A binder for this site has to cover exposed hydrophobic side chains while accommodating the charged and polar ones around them. The target is a two-component system response regulator from Bacteroidota, and the site spans helical surface and a loop, where phenylalanines, isoleucines and prolines lie among lysines and serines. The binder is a nanobody, numbered sequentially along its chain. Every structure here is a model, and every binding outcome is a prediction drawn from such models, not a measurement.

Target sequence: MKKKLMAIDDEKSIRFILESTFKSDYDIISWDNGLDALNDLQSGNLPDLIICDIEMPQMDGFEFITQVRASGFFDDIPLIMLSGKEDSKDKVRCFETGADDYLLKPFNPKELKARISRRLKSRDMFLERFGN

Starting nanobody: DVQLVESGGGLVHPGGSLRLSCAASGRTFGILVMGWFRQAPGKDREFVAAINVNDGSTYYADSVQGRFTISRDNDKNSVYLQMNSLKPEDTAVYYCAAFDPDLDPSGKSFAQYWGRGTQVTVSS

Predicted complex (target, then binder):
Amino acid sequence: MKKKLMAIDDEKSIRFILESTFKSDYDIISWDNGLDALNDLQSGNLPDLIICDIEMPQMDGFEFITQVRASGFFDDIPLIMLSGKEDSKDKVRCFETGADDYLLKPFNPKELKARISRRLKSRDMFLERFGN
Amino acid sequence: DVQLVESGGGLVHPGGSLRLSCAASGRTFGILVMGWFRQAPGKDREFVAAINVNDGSTYYADSVQGRFTISRDNDKNSVYLQMNSLKPEDTAVYYCAAFDPDLDPSGKSFAQYWGRGTQVTVSS
């Protein structure tokens, strides 16, 4: 079965671009806010990787990462952050908060696809060696 | 290179309909998404509608949902925007745009290719 992606971005056009780019290789679902995405995770709908925008209303990407990493249930899901502006403090904060990767918008979809594939391959190799 | 040519704009009364066409030519085989943006005088360009040209899935701005329909003709490398129940607020220059996921994005919309636009005016 296809690996599952969760994408979170409050911009409708970006969600459509992500879904269109990745639906041939992945089962992708998107949310327009962090709270609904978090509720989906808490209900047991776990993706294999999360793509999350930093700048979102109500629950921003930093708070979202914090909640994901504080969970004993879904704290290890690979997470790539998307940023609308280049800011080294936000980049450092993303990694310190628990993001696995960071990418500027607008991003090259081919680059994002490669980053997703690498993170999923690394997780699969770890699980084959230590979890199976 | 890809060229996008819009047509079908014009003047229409409120409540009327128009159908916009966008023909893509050149190296079109890599295009995954085509769509429409619009820009009213003094305002930022805004997303209207998009279609995935491979599977036909569509996406609409809230302001046009239920009134506008985007469709495709892959044999002609064309997309169409059927605009019904037009309002004065729909008055704008409408731009066709195209996205190829193998190319670096151009600007915040990701689309690398843009048409010159076609004017739509909704006025009594």
């Amino acid at each position: 079965m296809k690996k599952k992606l969760m994408a979170i971005d409050d911009e409708k056009s970006i969600r459509f671009i992500l879904e269109s780019t990745f639906k041939s290789d992945y089962d992708i679902i998107s949310w327009d806010n962090g709270l609904d995405a978090l509720n989906d995770l808490q209900s047991g709908n776990l993706p294999d990787l999360i793509i999350c925008d930093i700048e979102m209303p109500q629950m921003d990407g930093f708070e979202f990462i914090t909640q994901v990493r504080a969970s004993g249930f879904f704290d290890d899901i690979p997470l790539i952050m998307l940023s609308g502006k280049e800011d080294s403090k936000d980049k450092v904060r993303c990694f310190e908060t628990g993001a696995d990767d960071y990418l500027l918008k607008p991003f090259n979809p081919k680059e994002l696809k490669a980053r997703i594939s690498r993170r999923l391959k690394s997780r699969d190799m770890f699980l084959e060696r230590f979890g199976n | 290179d890809v060229q996008l040519v819009e047509s079908g704009g014009g003047l229409v009364h409120p409540g009327g309909s128009l159908r916009l066409s966008c023909a893509a030519s050149g190296r079109t085989f890599g295009i995954l998404v085509m769509g429409w943006f619009r820009q009213a005088p003094g305002k930022d360009r805004e997303f209207v509608a998009a279609i995935n040209v491979n599977d036909g899935s569509t996406y609409y701005a809230d302001s046009v949902q239920g009134r506008f329909t985007i469709s495709r003709d892959n044999d002609k490398n064309s997309v169409y925007l059927q605009m019904n129940s037009l309002k004065p607020e729909d008055t704008a220059v409408y731009y066709c745009a195209a996205f190829d996921p193998d190319l670096d994005p151009s600007g915040k919309s990701f689309a690398q290719y843009w048409g010159r636009g076609t004017q739509v005016t909704v006025s009594s």

Each design applies its swaps to the parent, meaning the best design so far. Swaps always refer to the binder.

## Design 1: L32E and P101K

Leu32 in CDR1 rests against the target's Ser20, and Pro101 in CDR3 against its Pro109. With L32E and P101K, predicted affinity decreases sharply, and the starting nanobody remains the parent. The model finds no reliable placement for this variant. Putting charges at nonpolar contacts may be costly, as may losing proline's restraint on the loop, but neither swap is isolated.

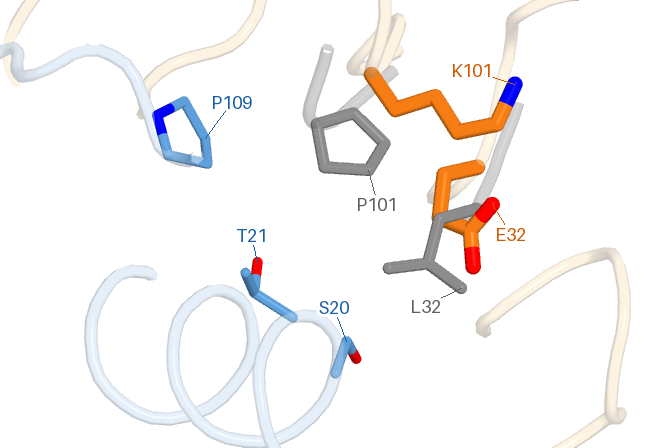
P101K and L32E near the target's Ser20, Thr21 and Pro109, with old side chains gray, new ones orange and target residues blue. Only one of the repeated predictions is pictured each time, with dashes for its possible hydrogen bonds; some don't hold up in repeat predictions, and the text doesn't count them.

## Design 2: S57W and D102Q

S57W replaces a CDR2 serine that hydrogen bonds to the target's Lys23, and D102Q a CDR3 aspartate that grazes its Lys110. The design is predicted to bind much more weakly than the parent, and its pose is uncertain. Each swap removes a favorable partner for a lysine, and tryptophan adds considerable bulk, so either could be responsible.

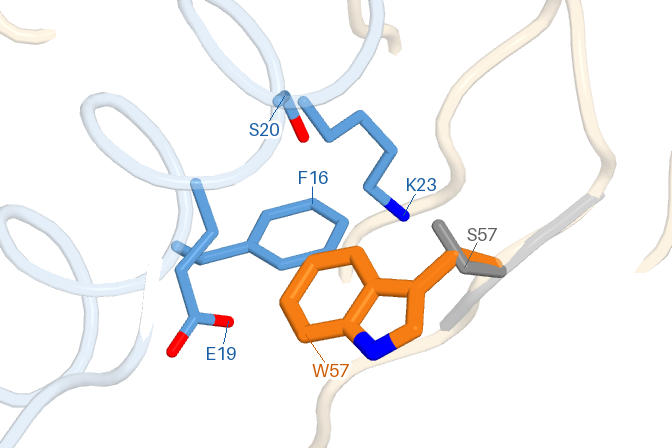
S57W laid onto the parent's pose, near the target's Phe16, Glu19, Ser20 and Lys23.

## Design 3: Y59W and P101Q

Tyr59 in CDR2 lies against the target's Lys12 and Phe16, while Pro101 meets its Pro109. Combining Y59W with P101Q puts the design far behind in the prediction. No dependable complex emerges, so contacts cannot show whether the larger ring or the loss of proline is at fault.

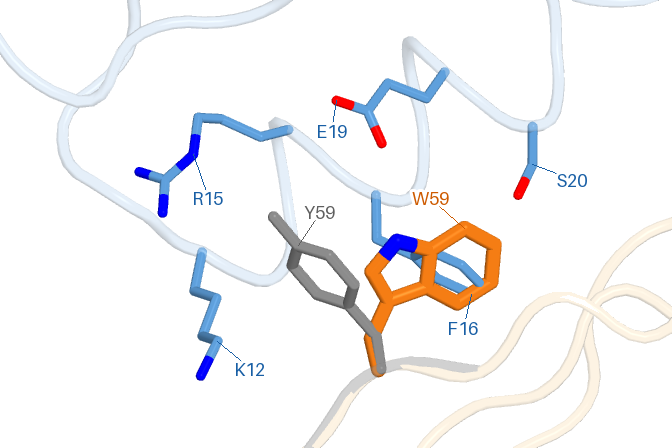
Y59W laid onto the parent's pose, near the target's Lys12, Arg15, Phe16 and Glu19.

## Design 4: V33F

V33F enlarges a CDR1 side chain that sits against the target's Phe16. This design scores far below the parent, and the model cannot settle on a binding mode. Both residues are hydrophobic, so the likely problem is space: valine fits where a phenyl ring may hold the two surfaces apart.

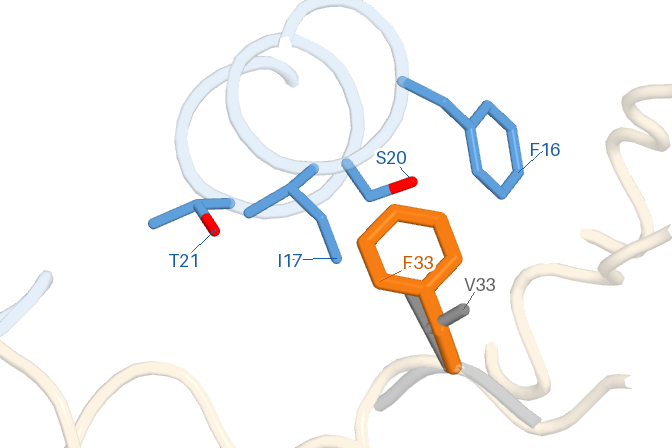
V33F laid onto the parent's pose, near the target's Phe16, Ile17, Ser20 and Thr21.

## Design 5: L32V and F99V

L32V shortens the side chain touching the target's Ser20, and F99V removes a CDR3 ring that contacts its Ile17 and Pro109. Predicted affinity is essentially unchanged, and the parent stays.

Val32 still reaches Ser20, but Val99 makes no lasting contact, and the binder's Ser57 loses its hydrogen bond to Lys23. Meanwhile, the binder's Pro101 meets the target's Thr21, Asp102 forms a salt bridge with its Lys113, and Phe110 reaches its Ile17. These gains may offset the losses.

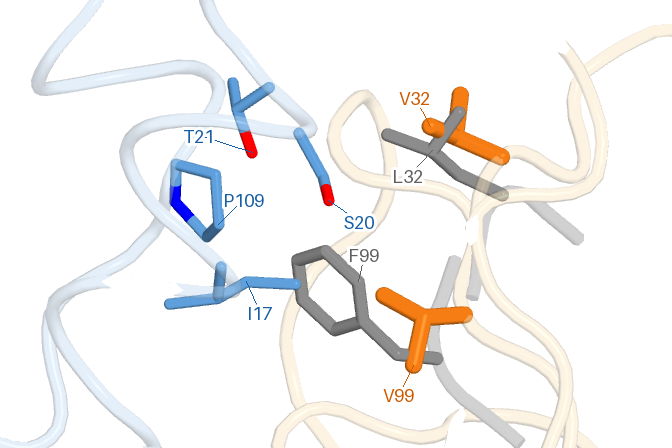
F99V and L32V beside the target's Ile17, Ser20, Thr21 and Pro109.

## Design 6: I51M and P101L

Ile51 in CDR2 only brushes the target's Phe16, and Pro101 leans on its Pro109. With I51M and P101L, the nanobody is predicted to bind far more weakly, and it has no trustworthy pose. Charged, polar and hydrophobic replacements for Pro101 have now all accompanied large losses. Proline's shape may therefore matter, although a second swap is present each time.

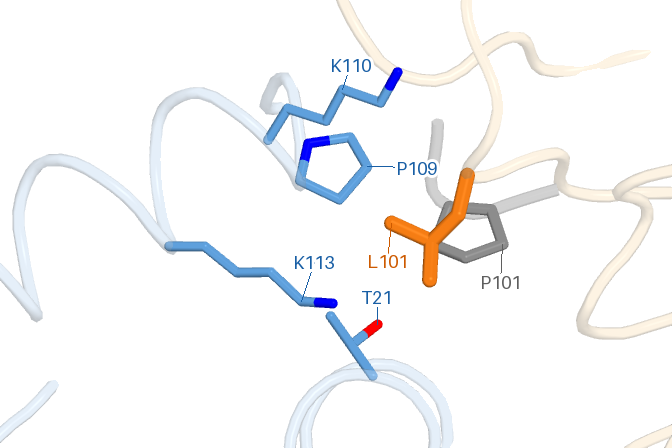
P101L near the target's Thr21, Pro109, Lys110 and Lys113.

## Design 7: S57D and G107E

Ser57 hydrogen bonds to the target's Lys23, and Gly107 in CDR3 makes only glancing contact with its Pro106. S57D and G107E make both positions acidic. Predicted affinity increases, and this design becomes the parent, carrying both swaps forward.

Asp57 forms a salt bridge with Lys23, joining the one from the binder's Asp55. Glu107 stays peripheral, while the binder's Phe110 gains contact with the target's Ile17. The added charge pairing is a plausible explanation, though S57D is not tested alone.

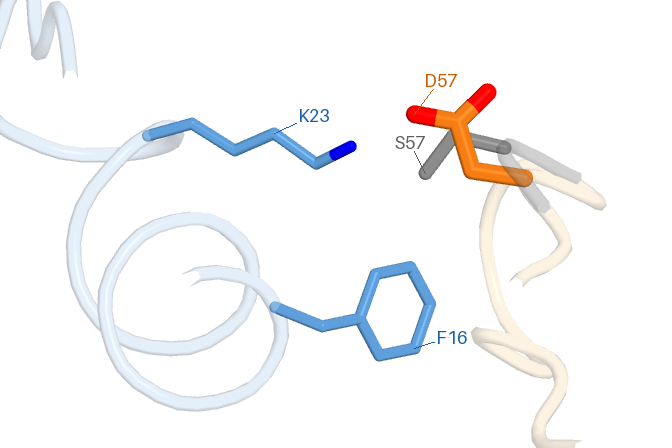
S57D beside the target's Phe16 and Lys23.

## Design 8: A111F

Ala111 in CDR3 has no persistent contact with the target, and A111F gives it an aromatic ring. The design comes out far ahead in the prediction and is the new parent.

Phe111 settles against the target's Ile17, as does the binder's Val33. In the framework, Phe47 gains contact with the target's Ser13, which Tyr59 gives up, and Tyr60 makes a backbone hydrogen bond to its Lys12. The ring probably fills empty space beside a hydrophobic residue and helps seat the whole interface, whereas the same ring at position 33 apparently lacks room.

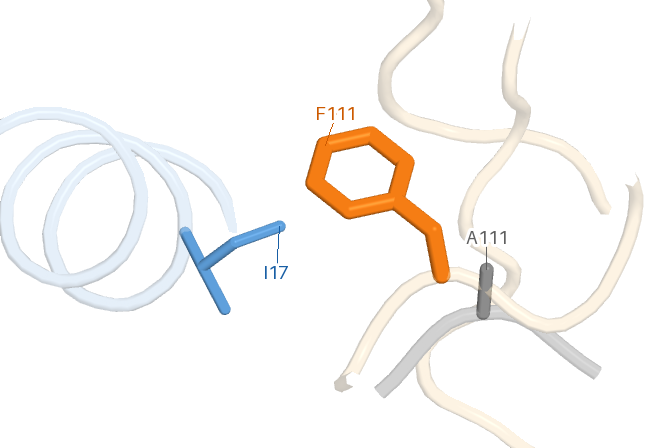
A111F beside the target's Ile17.

## Design 9: N52I

Asn52 in CDR2 hydrogen bonds to the target's Ser20, and N52I substitutes a nonpolar side chain of similar size. The result scores far below the parent. The nanobody adopts a different pose, with Ile52 against the target's Arg123 and Phe126. Such a shift suggests that the small amide helps hold the original arrangement in place.

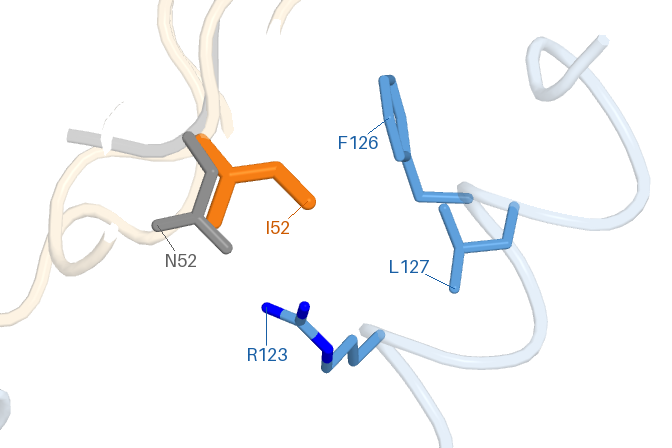
N52I near the target's Arg123, Phe126 and Leu127, with the parent laid onto the variant's pose.

## Design 10: D104T and S109D

In CDR3, Asp104 hydrogen bonds to the target's Asn108, and Ser109 skims its Pro106. D104T with S109D is predicted to bind much more weakly than the parent. Yet Thr104 keeps the hydrogen bond, and Asp109 remains at the margin. The contacts do not explain the loss; moving a negative charge might disturb the loop itself.

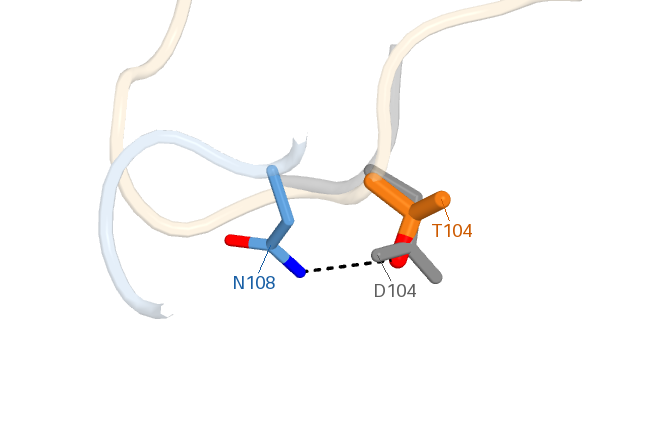
D104T beside the target's Asn108.

## Design 11: P105L and S106H

The binder's Pro105 nestles against the target's Pro106, Phe107 and Asn108, while the binder's Ser106 just touches that Pro106. After P105L and S106H, predicted affinity decreases steeply.

Leu105 loses Asn108, and His106 makes no stable contact. Farther away, the binder's Asp57 loses contact with the target's Phe16, and Tyr60 loses its backbone bond to Lys12. A reshaped CDR3 may tilt the nanobody, though the swaps cannot be separated.

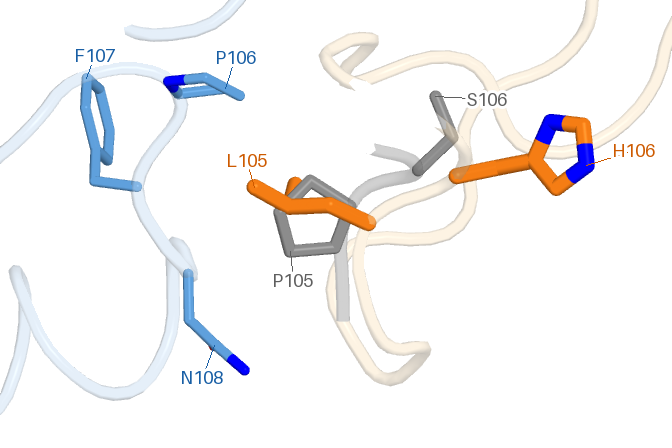
P105L and S106H near the target's Pro106, Phe107 and Asn108.

## Design 12: S106I

S106I changes only the binder's Ser106, which lightly contacts the target's Pro106. The design comes out behind in the prediction and is set aside. Ile106 finds no steady partner, so the added hydrophobic surface probably goes unburied, and the branched side chain may suit the loop less well.

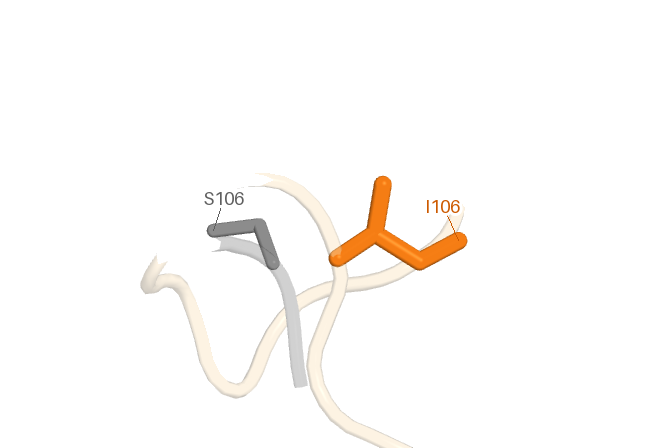
S106I, with no target residue close enough to be drawn.

## Design 13: D55W and F110E

Asp55 in CDR2 forms a salt bridge with the target's Lys23, and Phe110 in CDR3 covers its Ile14, Ile17, Pro106 and Phe107. The design with D55W and F110E scores far below the parent.

Trp55 merely lies against Lys23. Glu110 keeps the ring's neighbors and adds a hydrogen bond to the backbone of Phe107. The binder's Phe37 gains the target's Ser13, while Asp102 loses its Lys110. Breaking a salt bridge and burying a carboxylate among nonpolar residues are both likely costs, even with so many contacts retained.

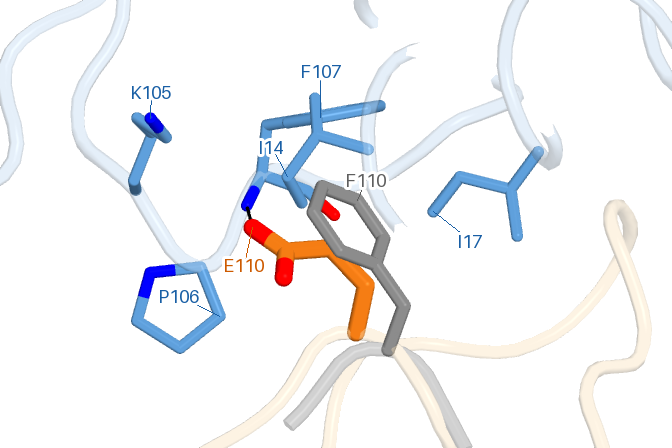
F110E among the target's Ile14, Ile17, Pro106 and Phe107.

## Design 14: I51V and N52Q

I51V trims a residue at the fringe of the target's Phe16, and N52Q lengthens the amide that bonds to its Ser20. This nanobody is predicted to bind more weakly than the parent.

Val51 remains marginal. Gln52 loses the hydrogen bond and only grazes Phe16, Ser20 and Lys23, and the binder's Asp57 slips off Phe16. The amide may need asparagine's exact reach, although I51V could contribute.

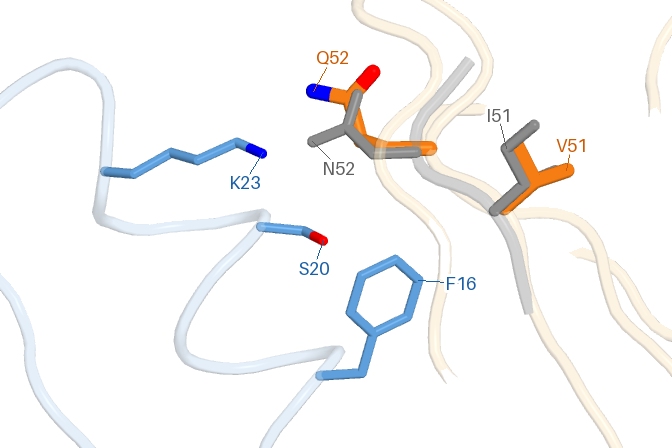
N52Q and I51V near the target's Phe16, Ser20 and Lys23.

## Design 15: Y59E and S106I

Tyr59 in the parent contacts the target's Lys12, Arg15 and Phe16 and hydrogen bonds to its Glu19, while the binder's Ser106 brushes the target's Pro106. Y59E together with S106I comes out ahead in the prediction, and both swaps pass into the new parent.

Glu59 keeps only Lys12 and Phe16, Ile106 again has no steady partner, and the binder's Asn52 gains contact with Phe16. Since S106I alone lowers predicted affinity in the same parent, the gain points to Y59E. An acid may suit the positive surroundings of Lys12 and Arg15, although the model shows no salt bridge from it.

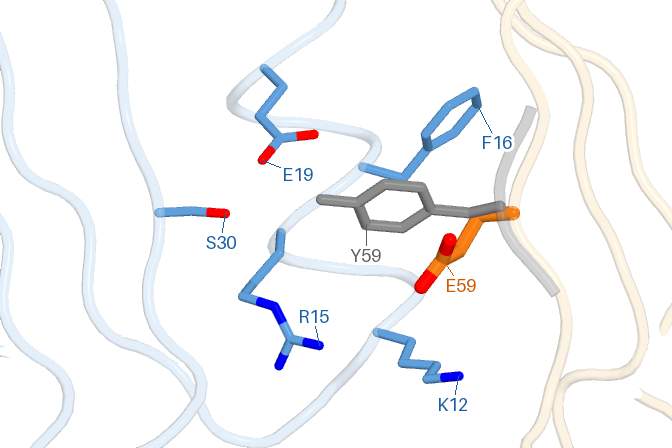
Y59E near the target's Lys12, Arg15, Phe16 and Glu19.

## Design 16: L32Y and N52Y

Leu32 rests on the target's Ser20, and Asn52 hydrogen bonds to that serine while touching its Phe16. With L32Y and N52Y, predicted affinity decreases greatly, and the parent stands.

Tyr32 scarcely reaches Ser20. Tyr52 lies against Ser20 and Lys23 without the hydrogen bond. Two rings may crowd this spot, and every replacement tried for Asn52 loses that bond.

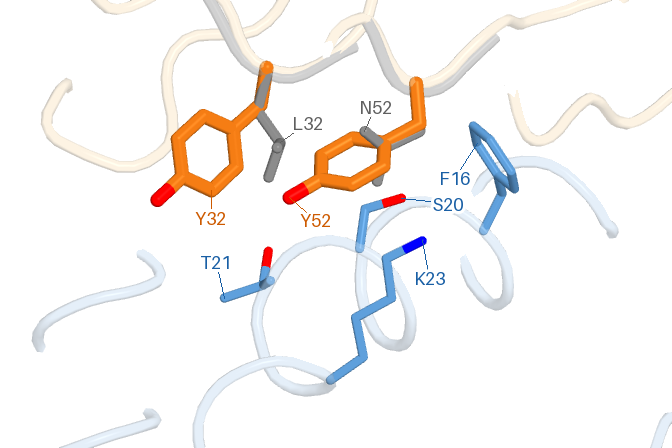
N52Y and L32Y near the target's Phe16, Ser20, Thr21 and Lys23.

## What this target wants

The best design overall is design 15, carrying S57D, Y59E, S106I, G107E and A111F. It is predicted to bind much more tightly than the starting nanobody, with a confidently modelled interface.

Final nanobody: DVQLVESGGGLVHPGGSLRLSCAASGRTFGILVMGWFRQAPGKDREFVAAINVNDGDTEYADSVQGRFTISRDNDKNSVYLQMNSLKPEDTAVYYCAAFDPDLDPIEKSFFQYWGRGTQVTVSS

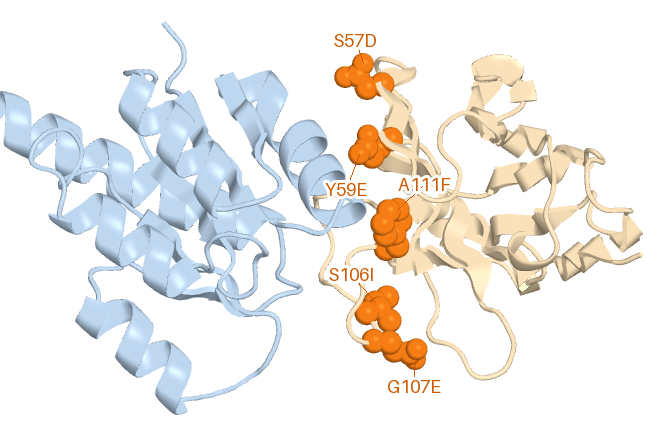
The whole final complex, with the target pale blue, the binder pale orange and side chains that differ from the start as orange spheres.

The predictions favor hydrophobic cover for the target's Ile14, Ile17, Pro106 and Phe107, supplied by the binder's Phe110 and, at Ile17, by Phe111, the clearest single gain. Beside the target's Phe16, they favor a compact residue such as Val33. Phe99 seems more negotiable.

Around that center, they favor acids facing lysines: the binder's Asp55 and Asp57 at the target's Lys23, and Glu59 and Asp62 near its Lys12. The binder's Asn52 supplies a short amide for the target's Ser20. Pro101, Asp104 and Pro105 are best kept against the target's Pro106 to Pro109 stretch, though the evidence comes from paired swaps. Glu107 and Ile106 have no demonstrated benefit of their own.

The predictions argue against extra bulk at binder positions 33 and 52, and against hydrophobic side chains with nothing to cover. More tentatively, they disfavor burying charge in the nonpolar patch or replacing the prolines that shape CDR3.